The target was the TonB C-terminal domain-containing protein from Brevundimonas. The site combined an extended stretch from W23 to F31, a helix bearing A33, L36, V37 and D38, and a strand running from E102 to the terminal G108, with those residues counted along the following chain, which may be a single domain of the protein.

Target sequence: MLAMMLAAALVAQEPVQAPAPIWRSRPFPEFPAKALVDGVEAADVRLDCLLTTEGRFSDCRIETDSRPDYEFAKEALKATSGARAVPLQEDGVAVPGRVSVEIRFRLG

Starting binder, a 68-residue minibinder: DELDELFGSKTYDMDKEEAREFLEKHRDDMSPSGYERLKKAVEDGGRLYIFIDKNGNLQLAVAYNEAQ

The two are predicted to dock like this:
């Protein structure tokens, strides 16, 4: 009885996707050269990053990558260094926290 | 010699002002509808890329690389 209830509680602890940032300055990733040459028309990269109280991104990790055979994630990661966002708030005070950064790459 | 700088499949991406100048300079080399499509794409935030494809041919592409 008690053991079954604890197991159910553990299963119910799925990770919640972090919120998207509110941008001050968006990242400007480059389209990977090899993907251009090979004619890859689309990719989606999602990063999980720490957003600091200064509005900077750090400790970015690749959450998903639709084309891991190309360098889309590499370009997305590089672009986070120049990006800025509004810091997360708790009761009007800036706090650090995780954010989910989704970057779409599309040929026109 | 600009092609030499693109040597090795490296793309040359243009900032918005460079893209505008390139499109006006080469306007007579494209159809009116092709020019208008590319110009709109650049003004809408698309990035213009010049690259050498695997056959050695000069290519032009527009990409939208957007954070959500």
């Amino acid at each position: 009885m008690l053991a079954m209830m604890l197991a159910a509680a553990l299963v119910a602890q799925e990770p919640v996707q972090a919120p998207a940032p509110i941008w001050r300055s968006r990242p400007f990733p480059e389209f990977p050269a090899k993907a251009l040459v090979d004619g890859v028309e689309a990719a989606d990269v999602r990063l999980d990053c720490l957003l600091t109280t200064e509005g900077r991104f750090s400790d970015c990790r690749i959450e998903t990558d639709s084309r891991p055979d190309y360098e889309f994630a590499k370009e997305a990661l590089k672009a986070t260094s120049g990006a800025r966002a509004v810091p997360l708030q708790e009761d009007g005070v800036a706090v650090p926290g995780r954010v989910s950064v989704e970057i779409r790459f599309r040929l026109g | 010699d600009e092609l030499d700088e693109l040597f090795g499949s490296k793309t040359y991406d243009m900032d918005k002002e460079e893209a505008r100048e390139f499109l006006e300079k080469h306007r007579d080399d494209m159809s009116p509808s092709g020019y208008e499509r590319l110009k709109k794409a650049v003004e809408d935030g698309g990035r213009l890329y010049i690259f050498i494809d695997k056959n050695g041919n000069l290519q032009l592409a527009v990409a939208y690389n957007e954070a959500q």

All structures and binding effects described here came from computation, not measurement. In the starting model, the binder's third strand paired with the target's strand through backbone hydrogen bonds, while its second strand laid aromatic side chains against target F31, L36 and V37. Each round edited the best design so far, the incumbent, and was judged against it.

Round 1 combined R47V and V62M, and with both in place, predicted binding was far weaker than for the starting design. Binder R47, on the second strand, had grazed target F28, P29 and E30, and binder V62, on the third, had shared a backbone hydrogen bond with target G108. The variant had no reliable pose, so its contacts could not be read, and neither edit could be singled out.

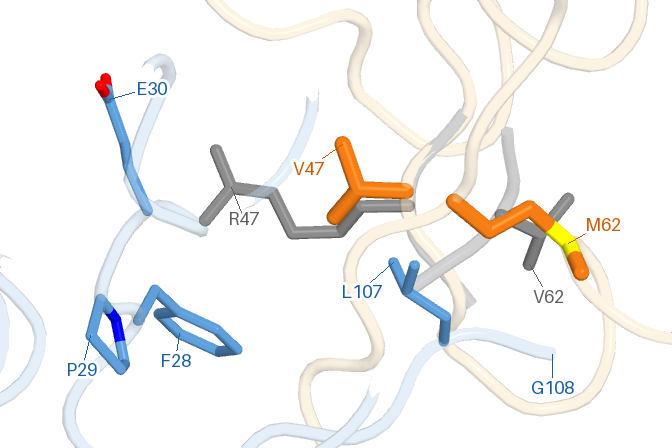
V62M and R47V laid onto the earlier pose near target F28, P29, E30, L107 and G108, with old side chains gray, new ones orange and target residues blue. Throughout, dashed lines are the polar contacts of just the one model drawn; some don't hold up in repeat predictions, and the text doesn't count them.

Upon A19G and Y64F in round 2, the complex was predicted to form more readily, and this variant became the incumbent. Binder position 19, in the second helix, had no stable target contact before or after. Binder F64 kept the tyrosine's backbone hydrogen bond to target R106 and its packing against G108, suggesting that the hydroxyl was dispensable. Binder R37 also gained a hydrogen bond to the target G108 backbone. The credit could not be divided between the edits.

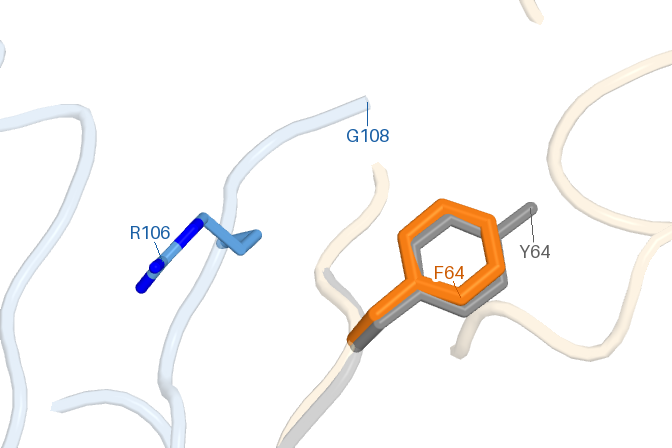
Y64F beside target R106 and G108.

Round 3 tried D13V, and the variant's computed affinity was higher than the incumbent's. The aspartate, on the binder's first strand, had sat close to target E30, placing two negative charges together. Valine only brushed E30, so relief of repulsion was the likely benefit. Binder R47 gained a hydrogen bond to the target P29 backbone, while binder R37 lost its bond to G108. D13V was carried forward.

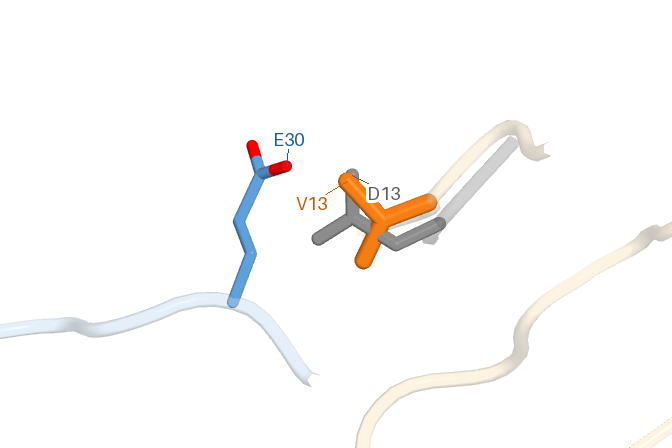
D13V beside target E30.

Once A63K was made in round 4, the binder was expected to grip the target far more loosely than the incumbent did. Binder A63, on the third strand, had packed against target F31, and the lysine variant yielded no dependable pose. A long, charged side chain probably could not be accommodated where a methyl group had met an aromatic ring.

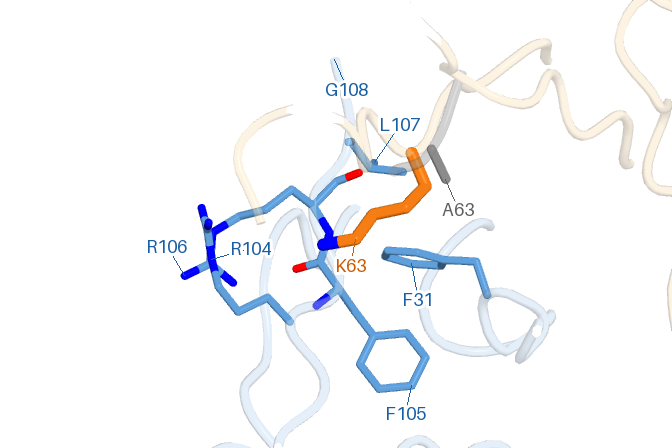
A63K laid onto the earlier pose among target F31, R104, F105, R106, L107 and G108.

In round 5, V62W sharply reduced predicted binding. The tryptophan kept the backbone hydrogen bond to target G108 and added packing there, and binder K54 gained a backbone bond to target V37. However, binder F64 no longer packed on G108, and binder N65 lost contact with target F31. The large ring seemed to win its own contact at the expense of its neighbours along the strand.

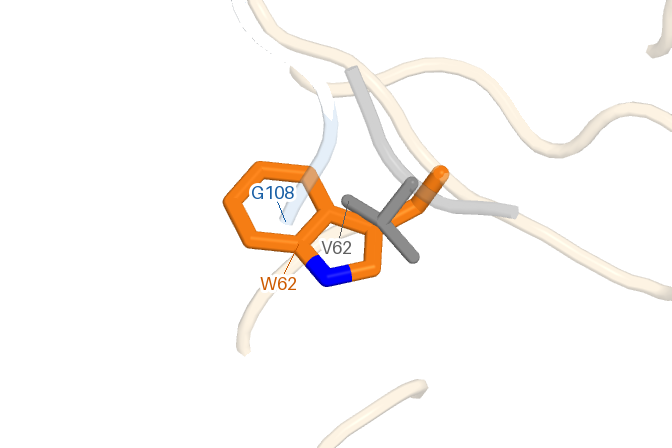
V62W beside target G108.

With Y49V in place in round 6, modelled binding was much weaker than for the incumbent. Binder Y49, on the second strand, had done two jobs, hydrogen bonding to the target F31 backbone and packing against F31 and L36. Valine, short and lacking a hydroxyl, merely grazed L36. Binder R47 also lost its bond to target P29, and binder K54 its packing and salt bridge with target D38.

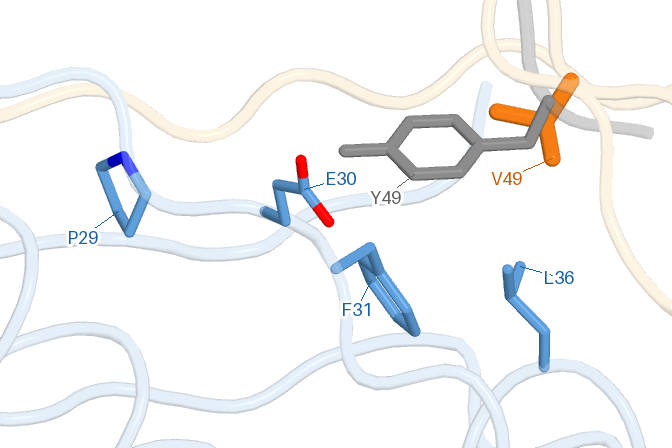
Y49V among target P29, E30, F31 and L36.

Upon N65W in round 7, the complex was computed to form far less readily. Binder N65, on the third strand, had hydrogen bonded to the target P29 backbone and packed against P29, F31 and F105. Tryptophan lost the bond and rested on F28 and P29 instead, as though too large for the original space. Binder K54 traded its target D38 contacts for a backbone bond to V37, and binder Q68 lost its bond to target W23. A new salt bridge between binder E66 and target R104 did not compensate.

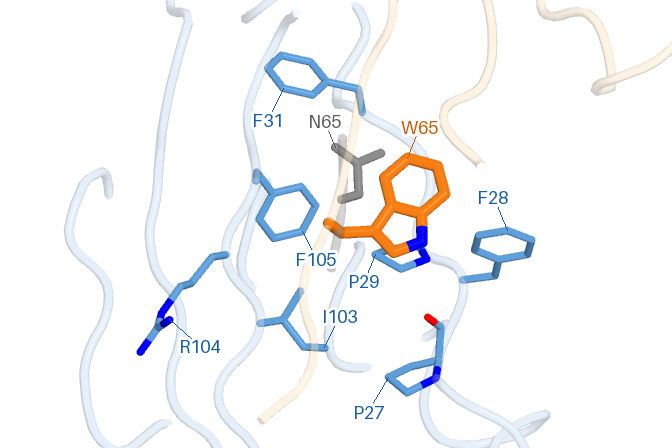
N65W among target P27, F28, P29, F31, I103, R104 and F105.

Round 8 tested N65T, whose predicted affinity exceeded the incumbent's. Threonine preserved the hydrogen bond to the target P29 backbone and the packing on P29 and F105, though not on F31. Binder V13 now packed on target E30 and binder A67 on target R26, while binder K54 stopped packing on target D38. Threonine's branched shape favors strands, so it may have steadied this segment while still supplying a polar group. The variant became the incumbent.

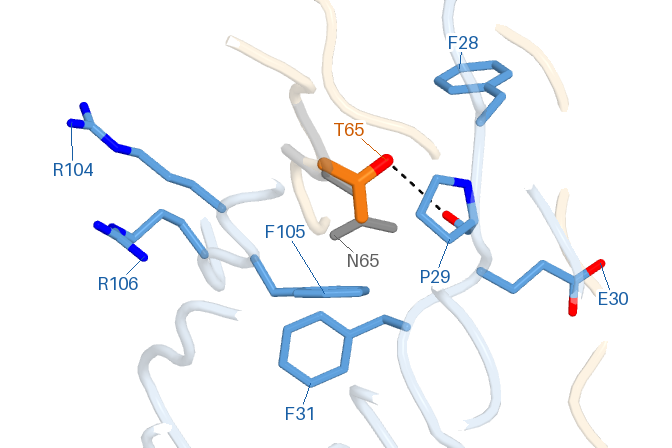
N65T among target F28, P29, E30, F31, R104, F105 and R106.

Once K10M and F51I were made in round 9, the modelled grip was far looser than the incumbent's. Binder K10, in a loop, had only skimmed target A33, whereas binder F51, on the second strand, had packed against L36 and V37 of the target's helix. No trustworthy pose emerged. Removing the ring from that hydrophobic patch was a plausible cause, but the paired edits left this unproven.

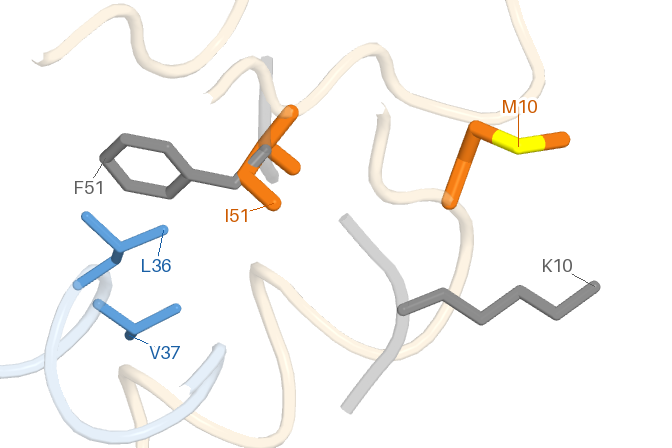
F51I and K10M laid onto the earlier pose near target L36 and V37.

In round 10, E66D left predicted binding about the same, and the incumbent stayed. Both residues held target R104 through a backbone hydrogen bond, which a shorter side chain with the same charge would hardly disturb. Binder T65 lost its bond to target P29 at no evident cost, a caution against reading too much into one contact.

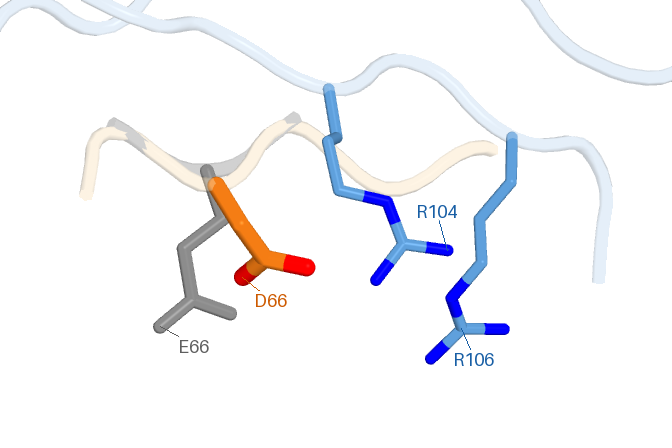
E66D beside target R104 and R106.

With R47K and F51Y in place in round 11, computed binding was weaker than for the incumbent. Binder R47 had packed on target F28 and hydrogen bonded to the P29 backbone, but lysine, lacking arginine's broad, flat tip, made only glancing contact with F28. Binder Y51 still packed on target L36 and V37, while binder A67 lost its packing on target R26. The contacts pointed toward position 47, although the added hydroxyl at 51 could not be cleared.

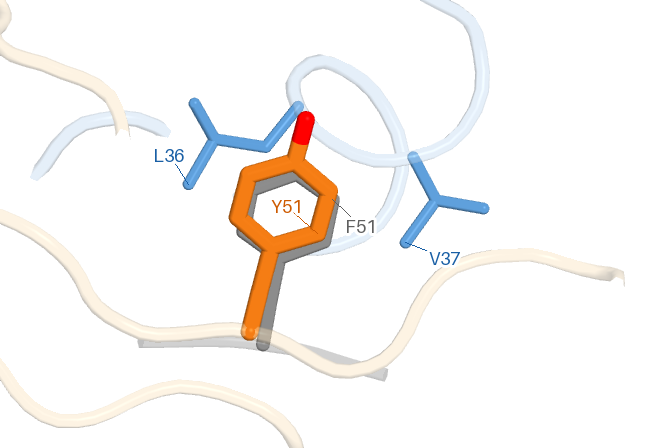
F51Y beside target L36 and V37.

Upon V62T and F64S in round 12, the complex was predicted to form much less readily. Both binder positions kept their backbone hydrogen bonds, to target G108 and R106 respectively, but serine lost the ring's packing on G108. Binder T65 lost its bond to target P29, while binder R47 gained contacts with target F28 and E30. Strand pairing alone was apparently not enough once these two hydrophobic side chains became polar, though their separate effects were unknown.

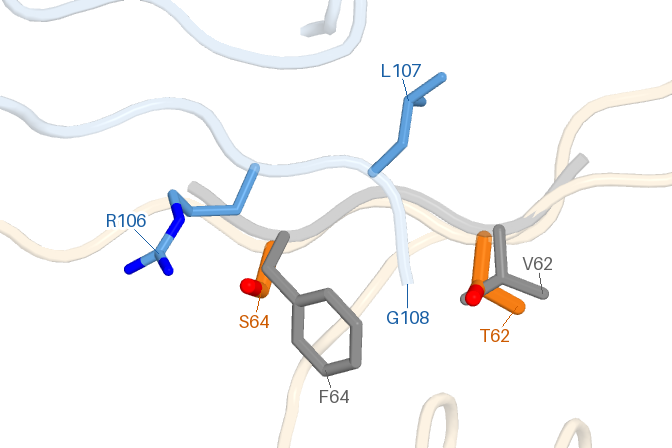
F64S and V62T beside target R106, L107 and G108.

Round 13 introduced V13H, and expected affinity was lower than the incumbent's. Histidine kept the packing on target E30 and added a hydrogen bond to it. Binder R47 and Y49 also formed polar contacts with E30, and R47 bonded to the target F28 backbone. Meanwhile, binder T65 lost its bond to target P29 and binder A67 its packing on target R26. Polar contacts must repay the cost of shedding water, and these may not have done so.

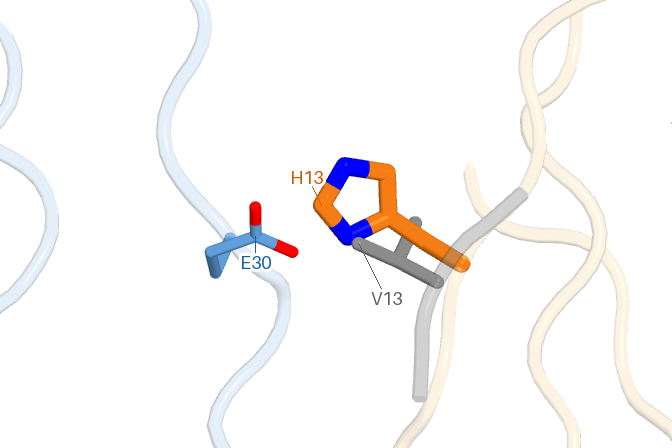
V13H beside target E30.

Once T65I was made in round 14, the binder was predicted to hold the target more loosely than the incumbent did. Isoleucine packed more widely, against target P29, E30, F31 and F105, but could not hydrogen bond to the P29 backbone. Binder Y49 gained a bond to target E30, and binder A67 lost its packing on target R26. Together with asparagine and tryptophan, this suggested that the position suited a compact polar residue better than extra hydrophobic bulk.

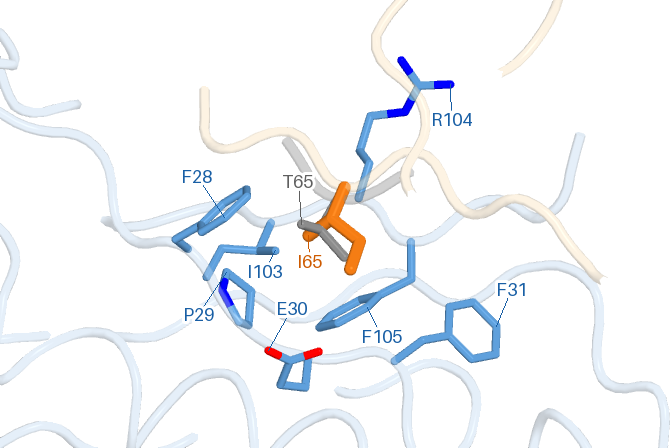
T65I among target F28, P29, E30, F31, I103, R104 and F105.

In round 15, I52Q and A63S together greatly reduced modelled binding. Binder position 52, on the second strand, only brushed target V37 in either form. Binder S63 still packed on target F31 and also reached L107. Binder E66 gained a salt bridge to target R104, while binder T65 lost its bond to target P29 and binder A67 its packing on target R26. These shifts did not explain so large a drop. A hydroxyl among hydrophobic residues, or a glutamine unsettling the binder's fold, might have contributed.

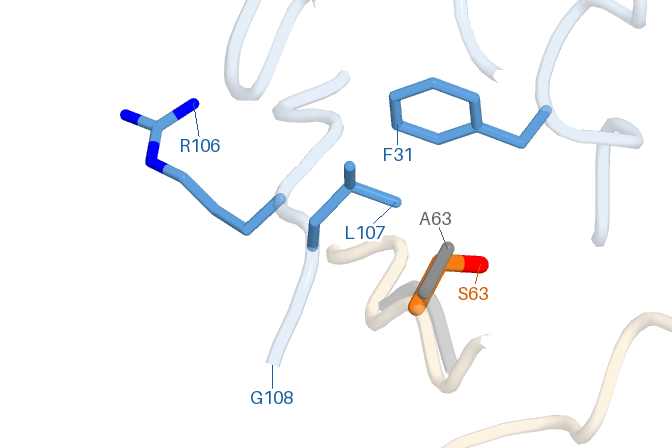
A63S among target F31, R106, L107 and G108.

With Y49F in place in round 16, predicted binding was far weaker than for the incumbent. Phenylalanine kept the packing on target F31 and L36 but lost the hydrogen bond to the F31 backbone. Binder V13 also lost its packing on target E30, and binder K54 its salt bridge with target D38. Since only the hydroxyl had been removed, and valine had also fared badly here, that group appeared to be an important anchor.

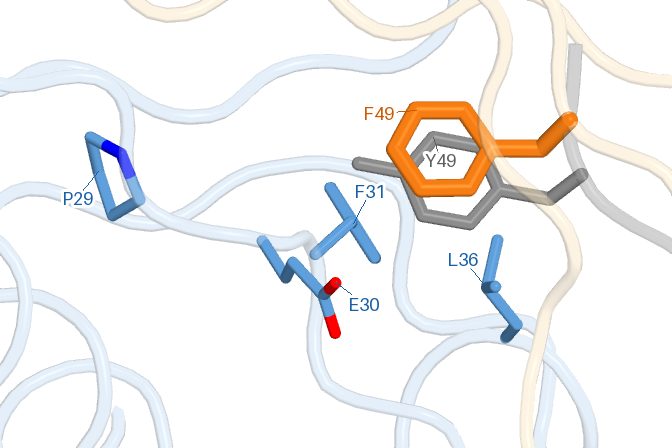
Y49F among target P29, E30, F31 and L36.

Upon V13A in round 17, the complex was computed to form less readily. Alanine scarcely reached target E30, where valine had packed. Binder R47 and T65 both lost their bonds to the target P29 backbone, and binder A67 its packing on target R26. Across aspartate, histidine, alanine and valine, the position seemed to reward a medium-sized, nonpolar, strand-favoring side chain beyond the mere removal of charge.

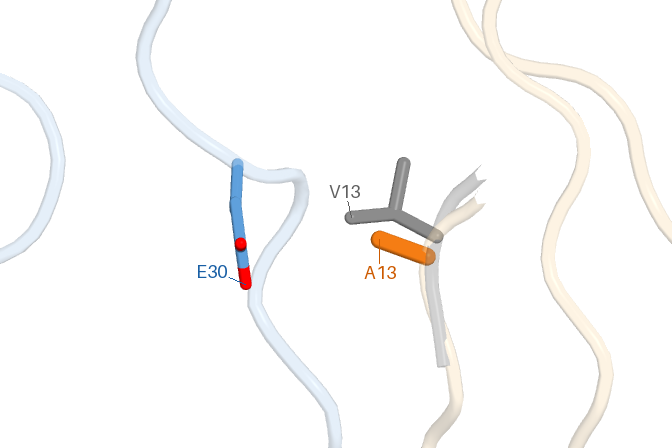
V13A beside target E30.

The best design overall was therefore the incumbent from round 8, carrying D13V, A19G, Y64F and N65T. Its interface was modelled with confidence, and it was predicted to bind far better than the starting design.

Final binder: DELDELFGSKTYVMDKEEGREFLEKHRDDMSPSGYERLKKAVEDGGRLYIFIDKNGNLQLAVAFTEAQ

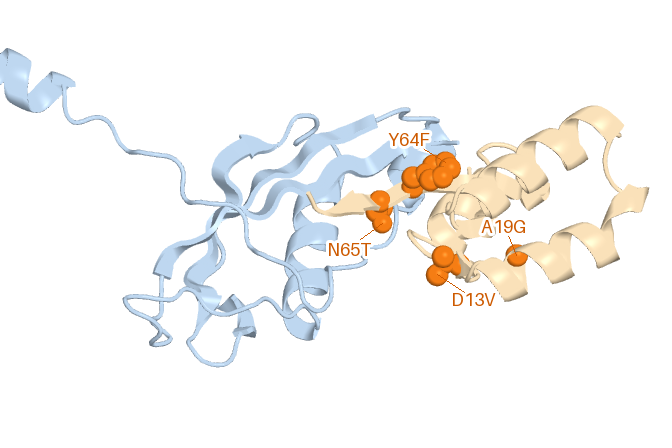
The whole final complex, with the target pale blue, the binder pale orange and side chains that differ from the start shown as orange spheres.

For this target, the predictions favored a binder strand whose positions 62, 64, 66 and 68 paired with the backbone of target G108, R106, R104 and E102. Along it, they favored valine at 62, alanine at 63 against target F31, and threonine at 65 against target P29 and F105. Either acidic residue served at 66. Phenylalanine at 64, arginine at 47 beside target F28 and P29, and phenylalanine at 51 on target L36 and V37 also belonged to the preferred set, though these positions were only tested in paired edits.

The clearest predicted needs were tyrosine at binder position 49, with its ring on target F31 and L36 and its hydroxyl available to the F31 backbone, and valine at 13 facing target E30. The models argued against a negative charge at 13, bulky residues at 62, 63 or 65, and losing the hydroxyl at 49. Added contacts did not by themselves improve predicted binding, especially when established ones nearby were lost.